The target is a SnoaL-like domain-containing protein from Actinomycetes.

Target sequence: MTIKQLTLHAFQEFANGNLEPLRPLLHENFVEHNPNNPSGRDAFIESIAQAPVAAAELTLHRVIADDTHVVVHYLMTTPGTTQSVVDIWRFENHQIVEHWDVVQQL

Starting nanobody, numbered sequentially rather than by an antibody scheme: QVQLQESGGGLVQSGGSLRLSCAASRNTSGFGFLGWYRQAPGNQRELVASIVNGGNTAYVDSVKGRFTISRDIAENTVYLQMNSLNPEDTAVYYCKGRRAFSFPGDDYWGKGTQVTVSS

Predicted structure:
């Protein structure tokens, strides 16, 4: 599977309430660049499981990938709030080693 | 094609209750998101309550503690129990469904049901 396919599968399962495909996809020492999220696989998963995104409507706009990065652009909708989100995932050896995001409040 | 149909709207006095139902024409097990929107005259349609696969729910602040969204997967139906209604809750209520993490063209909307709360 390509890193694009791995990422889309993890997002689809996450949107269905299942984080287990994401766990082996993240490198143990995964680095998070958003200061509001922790680095490290287990800490990151625990954090996003309790975040608004875990209860949100996730609407895919586009996915762009090269050999090492996957970029996912989507809307995150909760009651009272809609955000346009770009997630950037960097891969090494089919595992996510880094993450950035950009969020625009709509 | 999945079709959604709302029912249970009507006229109710302030402080009263209504239960809205949204029946799907086909199995909704593939819907990762089901939600209730409302639109009052002159306003934008707003999401008031949602339920995702896995069971997590979310509500807009103005309805927390009064409205409850629930889902009967076997009956392909989502419900909105509305208690302690007040005139500000008057609107057309719409049911929306979509597949988990899908493109915008996969939205499914009902026709809406009117809820009117008299003072």
């Amino acid at each position: 599977m390509t890193i694009k396919q791995l990422t889309l599968h993890a997002f689809q399962e996450f949107a269905n309430g299942n984080l287990e495909p994401l766990r082996p996809l993240l490198h143990e020492n995964f680095v998070e660049h958003n200061p509001n999220n922790p680095s490290g696989r287990d800490a990151f998963i625990e954090s996003i499981a309790q975040a608004p995104v875990a209860a949100a409507e996730l609407t895919l706009h586009r996915v762009i990938a090269d050999d090492t990065h996957v970029v996912v652009h989507y809307l995150m909708t909760t009651p009272g709030t809609t955000q346009s989100v770009v997630d950037i995932w960097r891969f090494e050896n089919h595992q996510i080693v880094e993450h950035w995001d950009v969020v625009q409040q709509l | 094609q999945v079709q959604l149909q709302e029912s249970g709207g009507g006229l109710v006095q302030s402080g009263g209750s209504l239960r809205l139902s949204c029946a799907a024409s086909r199995n909704t097990s593939g819907f990762g998101f089901l939600g209730w929107y409302r639109q009052a005259p002159g306003n934008q349609r707003e999401l008031v309550a949602s339920i995702v696969n896995g069971g997590n729910t979310a509500y807009v602040d103005s309805v927390k503690g009064r409205f409850t969204i629930s889902r009967d997967i076997a009956e392909n139906t989502v419900y909105l129990q509305m208690n302690s209604l007040n005139p500000e809750d008057t609107a057309v209520y719409y049911c929306k469904g979509r597949r988990a993490f899908s493109f915008p063209g996969d939205d499914y909307w009902g026709k809406g049901t009117q809820v009117t709360v008299s003072s």

All structures and changes in binding described here come from computation, not experiment.

## Trial 1: Position 103

Q: What happens on swapping the binder's Phe103 to Glu, in CDR3?

A: The modelled interface improves over the start, and this design becomes the reference, on which further swaps are made. The phenyl ring lies against target Leu60 and His61, whereas glutamate only grazes target Thr59 and Leu60. Elsewhere, binder Ala100 gains contact with target Asn16. The ring appears dispensable, though the contacts do not clearly explain the gain.

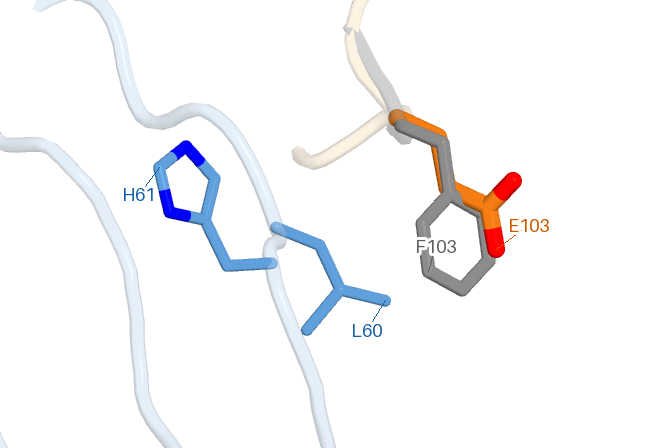
Phe103 to Glu beside target Leu60 and His61, with the old side chain gray, the new one orange and target residues blue. In every panel, a dashed line is a polar contact in that particular model; the text counts only contacts that most of the models share.

## Trial 2: Position 98

Q: How does the binder fare with Arg98 to Leu, in CDR3?

A: It scores far below the reference. Arginine rests against target Glu57 and Thr59 and forms a salt bridge with Glu57; the leucine variant cannot be placed reliably. A likely reason is that leucine offers the carboxylate neither a charge nor a hydrogen bond.

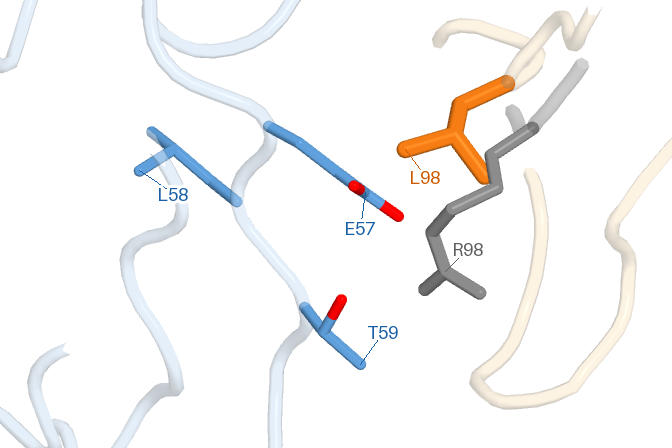
Arg98 to Leu, with target Glu57, Leu58 and Thr59.

## Trial 3: Positions 32 and 33

Q: What follows from pairing Gly32 to Phe with Phe33 to Arg, in the binder's CDR1?

A: The calculation strongly disfavors the pair and finds no dependable binding arrangement. In the reference, Gly32 skims target Ala15 and Asn16, while Phe33 leans on target Glu57. Added bulk beside the target helix, loss of the ring at 33, or both could be responsible.

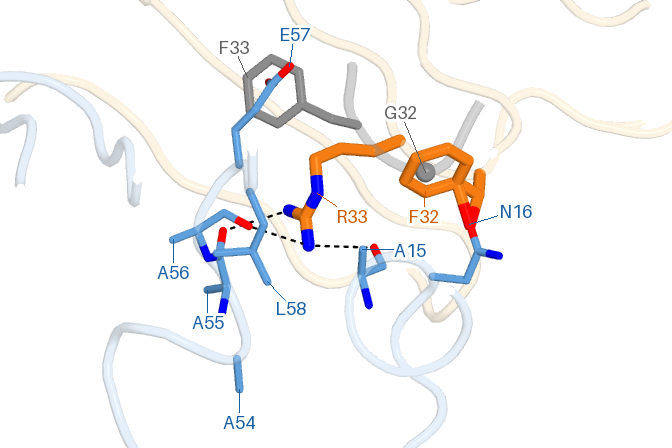
Gly32 to Phe and Phe33 to Arg, with target Ala15, Asn16 and Ala54 through Leu58.

## Trial 4: Positions 102 and 107

Q: What do Ser102 to Leu and Asp107 to Tyr do together in the binder's CDR3?

A: They are predicted to impair binding. Tyrosine removes a negative charge near target Glu57, contacts that residue and hydrogen-bonds to the backbone of target Leu58. However, position 102 loses its backbone hydrogen bond with target Leu60, and binder Asn53 lets go of target Asn16. Binder Asn56 also shifts its hydrogen bond along the target backbone from Ala54 to Ala49. The losses seem to outweigh the gains, but neither swap can be blamed alone.

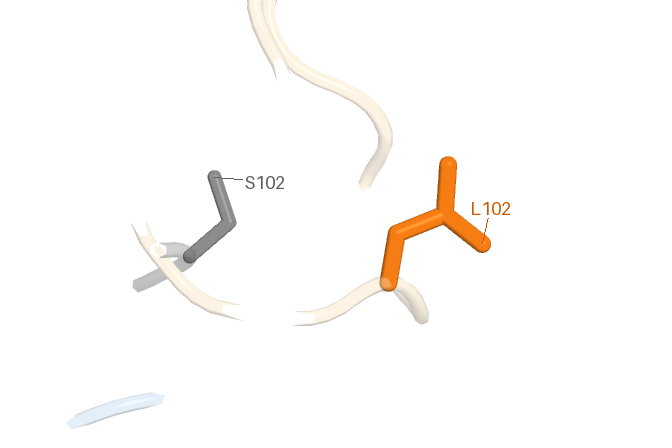
Ser102 to Leu, with the old binder overlaid on the new pose.

## Trial 5: Position 50

Q: What is the effect of Ser50 to Asp, in the binder's CDR2?

A: The modelled interface deteriorates sharply. Serine only brushes target Ala55 and Pro79, and with aspartate the binder's placement becomes uncertain. These nonpolar neighbors probably cannot compensate a charge that is partly shielded from water.

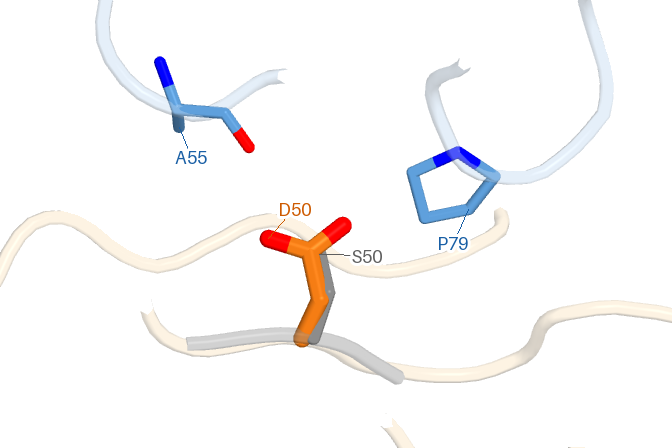
Ser50 to Asp, with target Ala55 and Pro79.

## Trial 6: Positions 53 and 101

Q: How does the binder respond to Asn53 to Asp in CDR2 plus Phe101 to Leu in CDR3?

A: This variant scores far below the reference and yields no trustworthy complex. Asn53 normally hydrogen-bonds to target Asn16, while Phe101 nestles among target Phe11, Gln12, Leu58, Leu60, Val72 and Tyr74. Leucine may underfill that largely hydrophobic pocket, and aspartate lacks the amide's hydrogen-bond donor. The two effects cannot be separated here.

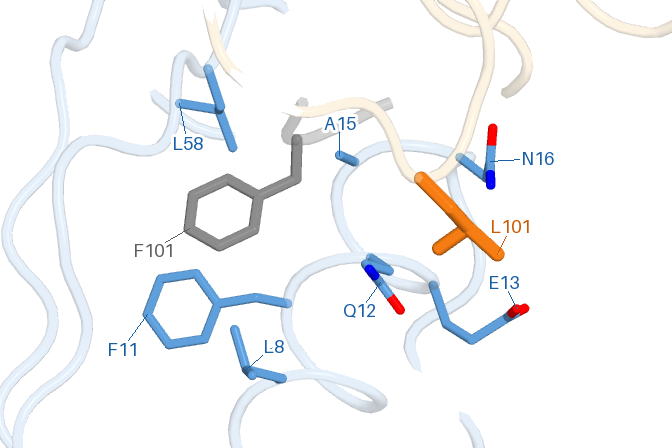
Phe101 to Leu, overlaid on the earlier pose, with target residues including Phe11, Gln12 and Leu58.

## Trial 7: Position 53

Q: What about the binder's Asn53 to Thr on its own?

A: The swap is disfavored by the calculation. Threonine still touches target Asn16, but the hydrogen bond disappears, as does the contact between binder Ala100 and that same residue. Threonine's hydroxyl may lack the reach of the asparagine amide.

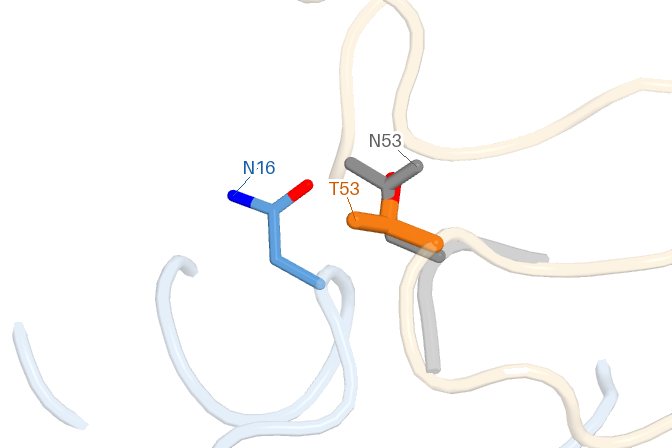
Asn53 to Thr, with target Asn16.

## Trial 8: Positions 32 and 101

Q: What comes of combining the binder swaps Gly32 to Thr and Phe101 to Gly?

A: Binding is predicted to be severely impaired, with no convincing fit to the target. Glycine at 101 would vacate the pocket around target Phe11 and Leu58, while threonine at 32 adds a branched side chain near target Ala15 and Asn16. Either could account for the result.

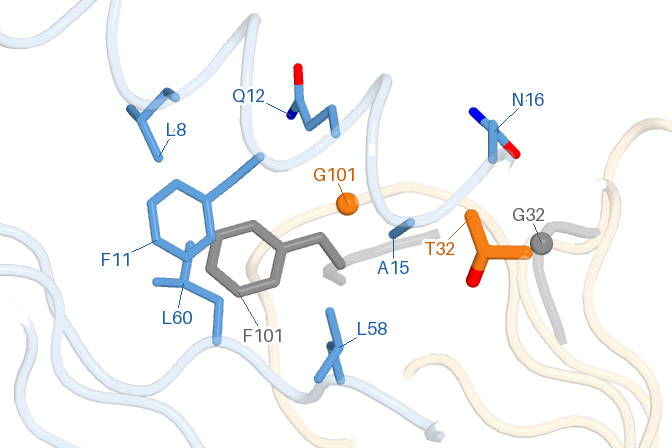
Gly32 to Thr and Phe101 to Gly, overlaid on the earlier pose, with target residues including Phe11, Ala15, Asn16 and Leu58.

## Trial 9: Position 103

Q: How does the binder's Glu103 to Asp compare with the reference?

A: It scores far below, and its binding geometry is unresolved. Aspartate keeps the charge on a chain one carbon shorter. Glutamate has only glancing contact with target Thr59 and Leu60, so the contacts do not explain so large a drop.

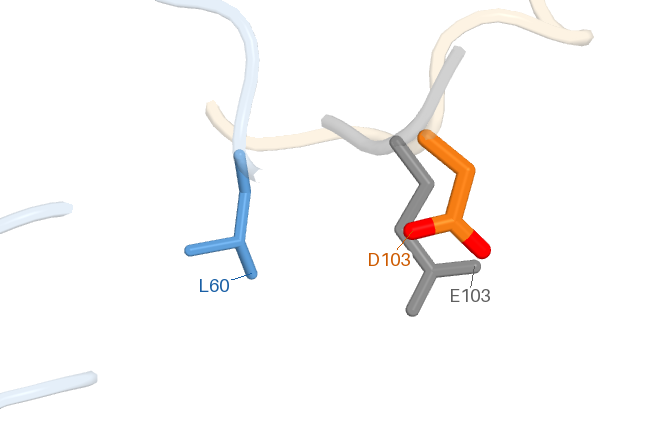
Glu103 to Asp, with target Leu60.

## Trial 10: Position 32

Q: What does the binder's Gly32 to Asp do by itself?

A: It is heavily disfavored by the calculation, which cannot settle on a complex. Glycine makes only faint contact with target Ala15 and Asn16, but there may be little room for a side chain, or the loop may need glycine's flexibility. The added charge could also contribute.

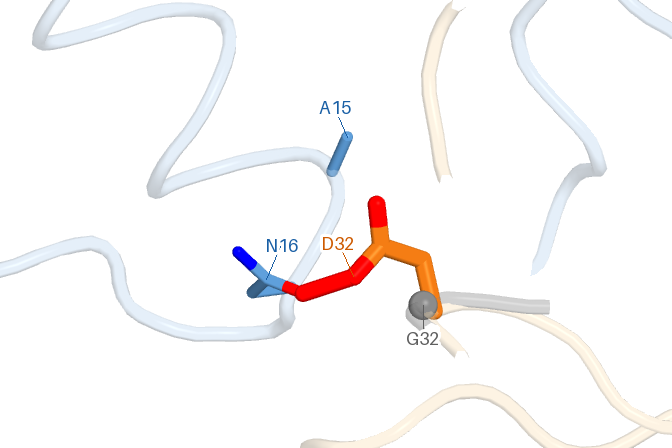
Gly32 to Asp, with target Ala15 and Asn16.

## Trial 11: Position 52

Q: What results from Val52 to Ala, in the binder's CDR2?

A: The modelled interface deteriorates. Both side chains meet target Ala55, and the variant even adds a hydrogen bond from binder Asn53 to the backbone of target Asn16 and a contact from binder Asn56 to target Ala54. Alanine may fill the space less snugly than valine, at a cost these additions do not repay.

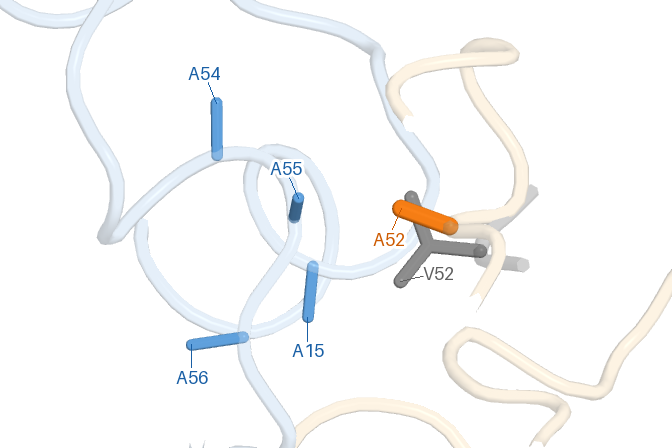
Val52 to Ala, with target Ala15, Ala54, Ala55 and Ala56.

## Trial 12: Position 98

Q: How does the binder fare with Arg98 to Ser?

A: It scores above the reference and replaces it, carrying Ser98 forward with Glu103. The salt bridge to target Glu57 gives way to a hydrogen bond, and the contact with target Thr59 is lost. Taken with the leucine result, this suggests that Glu57 needs a polar partner here, though not necessarily a charged one. Binder Lys96 may already supply enough positive charge.

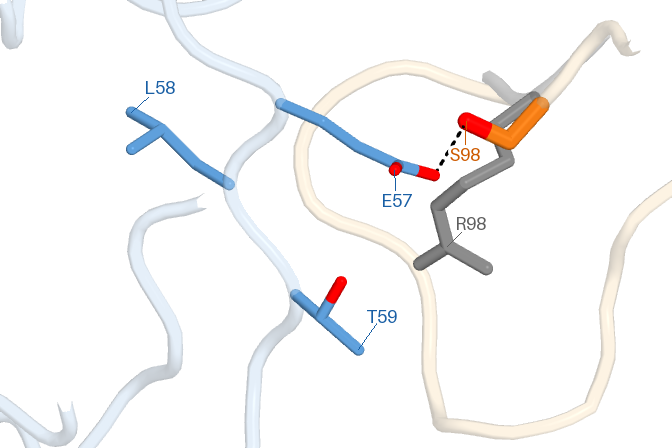
Arg98 to Ser, with target Glu57, Leu58 and Thr59.

## Trial 13: Position 33

Q: What is the effect of the binder's Phe33 to Leu?

A: The swap is predicted to impair binding greatly. Phenylalanine lies against target Glu57, whereas the leucine variant has no well-defined position on the target. Hydrophobicity alone seems insufficient, and a broad, flat ring may be what fits here.

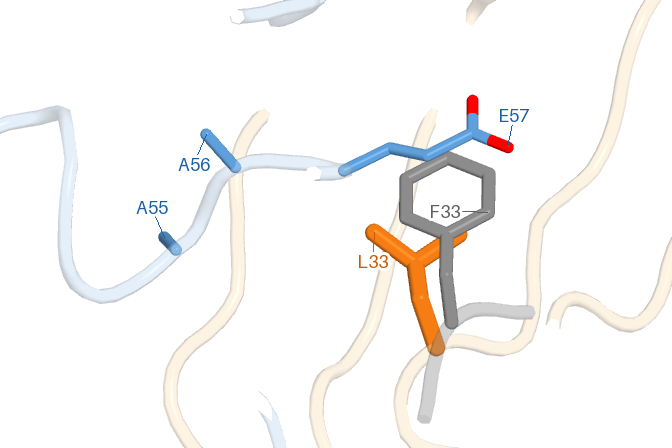
Phe33 to Leu, with target Ala55, Ala56 and Glu57.

## Trial 14: Position 100

Q: What follows from Ala100 to Asn, in the binder's CDR3?

A: Predicted binding is essentially unchanged, so the reference keeps Ala100. Alanine touches target Ala15 and Asn16; asparagine stays against Ala15 and hydrogen-bonds to the target backbone at Ala15, Ala56 and Leu58. Meanwhile, binder Asn53 loses its hydrogen bond to target Asn16, and binder Phe101 and Pro104 part from target Tyr74 and His61, respectively. Gains and losses apparently cancel.

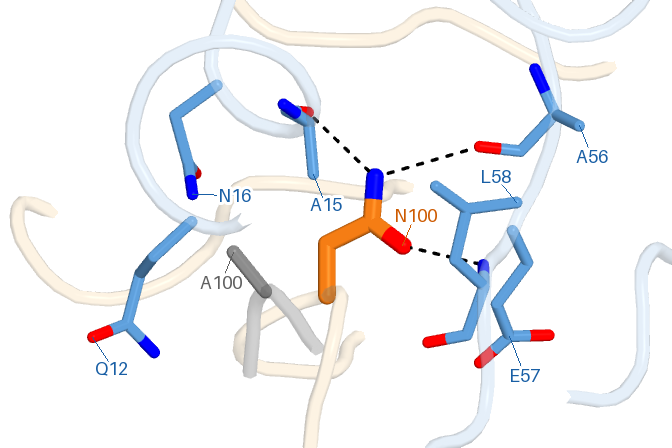
Ala100 to Asn, with target residues including Ala15, Asn16, Ala56 and Leu58.

## Trial 15: Positions 52 and 101

Q: What do the binder swaps Val52 to Thr and Phe101 to Arg do together?

A: The modelled interface deteriorates badly, leaving no credible arrangement. Threonine brings a hydroxyl to valine's nonpolar contact with target Ala55, and arginine brings a charge to the pocket lined by target Phe11, Leu58 and Leu60. Both are plausible mismatches, but neither is isolated here.

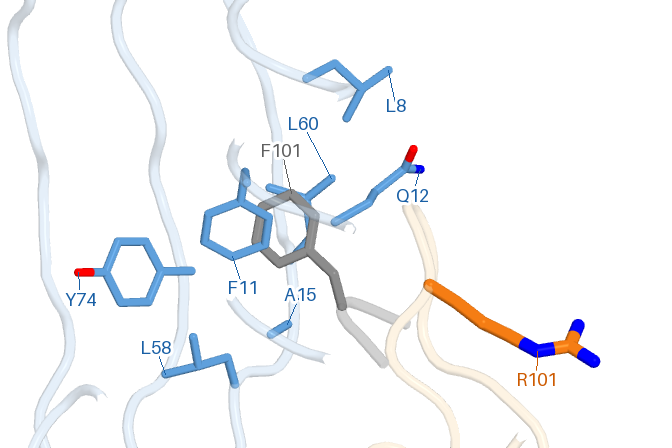
Phe101 to Arg, with target residues including Phe11, Leu58, Leu60 and Tyr74.

## Trial 16: Position 101

Q: What about the binder's Phe101 to Tyr alone?

A: The calculation strongly disfavors it and cannot position the binder with confidence. Phenylalanine occupies the pocket while its backbone hydrogen-bonds to that of target Leu58. Tyrosine adds only a hydroxyl, which suggests that the pocket has no room or no polar partner at the ring's tip.

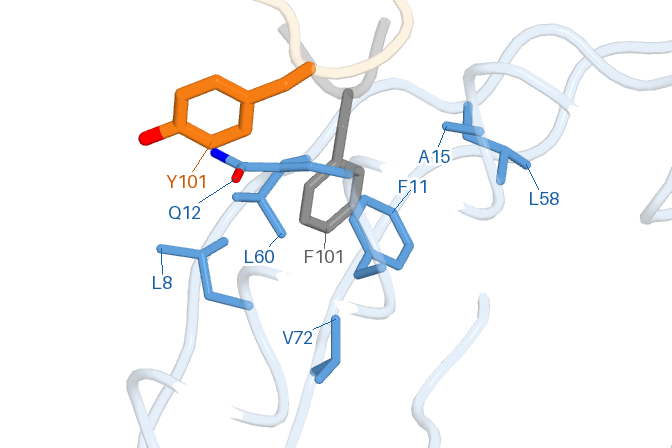
Phe101 to Tyr, with target residues including Phe11, Leu58, Leu60 and Val72.

## Trial 17: Position 52

Q: How does the binder respond to Val52 to Phe?

A: The variant scores far below the reference. Valine contacts target Ala55, while the ring reaches target Ala56 and Glu57 as well. Touching more residues need not mean fitting better, and the added bulk may strain the surrounding interface. With alanine also disfavored, an intermediate size seems preferred.

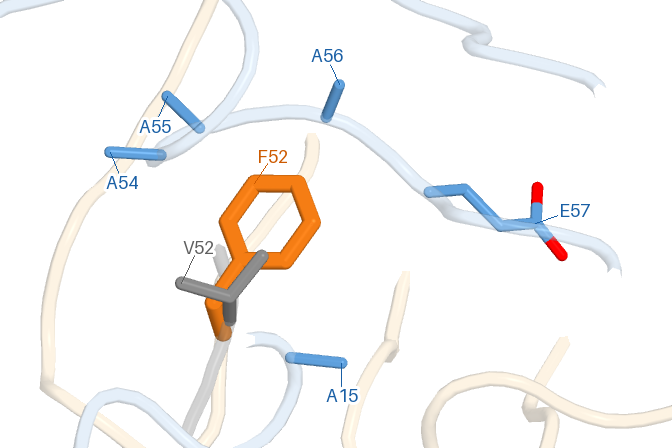
Val52 to Phe, with target Ala15 and Ala54 through Glu57.

## Trial 18: Positions 33 and 102

Q: What comes of pairing the binder's Phe33 to Trp with Ser102 to Ala?

A: The pair is predicted to improve binding greatly, and both swaps enter the reference. Tryptophan rests on target Glu57 as phenylalanine does, and alanine retains the backbone hydrogen bond with target Leu60. These unchanged partners do not explain the gain. The larger ring may cover Glu57 better, and a backbone bond needs no serine hydroxyl, but neither swap can take sole credit.

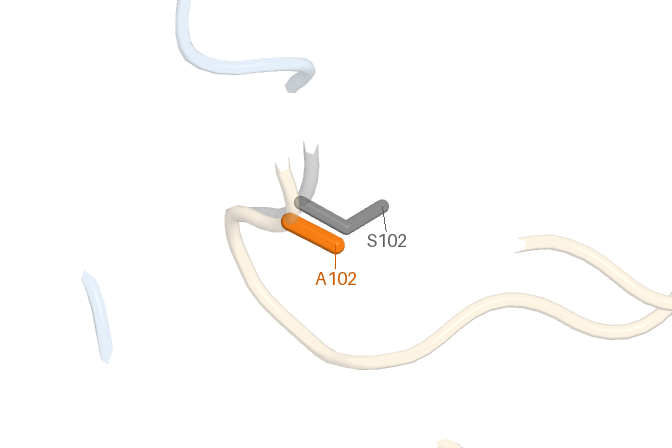
A close-up of Ser102 to Ala.

## What this target wants

The best design overall scores far above the start and has a confidently modelled interface. It carries Phe33 to Trp, Arg98 to Ser, Ser102 to Ala and Phe103 to Glu.

Final sequence: QVQLQESGGGLVQSGGSLRLSCAASRNTSGFGWLGWYRQAPGNQRELVASIVNGGNTAYVDSVKGRFTISRDIAENTVYLQMNSLNPEDTAVYYCKGSRAFAEPGDDYWGKGTQVTVSS

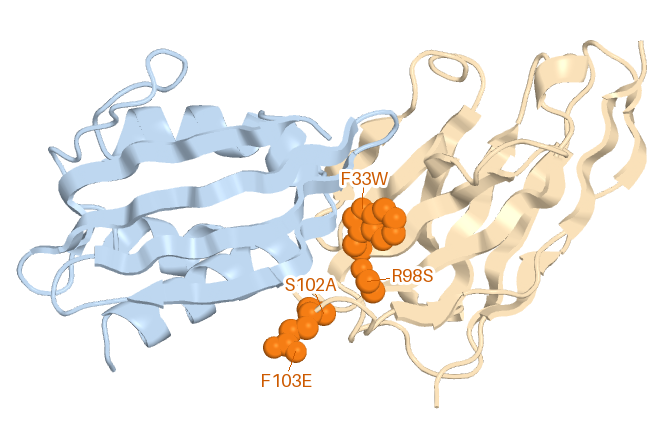
The whole final complex, with the target pale blue, the binder pale orange and side chains that differ from the start as orange spheres.

The predictions favor phenylalanine at binder position 101, in the pocket between the target's Phe11 helix and its strands. Every variant replacing it falls far behind, although only tyrosine is tested alone. The backbones of binder residues 101 and 102 pair with target Leu58 and Leu60, and a small side chain at 102 preserves that pairing.

Around target Glu57, the calculations favor an aromatic ring at binder position 33 and a small hydrogen-bonding residue at 98, alongside the salt bridge from binder Lys96. In CDR2, they prefer medium-sized, nonpolar Val52 against target Ala55 and the Asn53 amide against target Asn16. Glutamate is the preferred residue tried at binder position 103, for unclear reasons, while 100 accepts alanine or asparagine. Binder Leu47, Asn56, Ala58 and Pro104 also make contact but, like Lys96, remain untested.

The predictions argue against leucine at binder positions 33 and 98, aspartate at 50 and 103, and replacing Gly32. Even residues that scarcely meet the target can be very sensitive to a swap.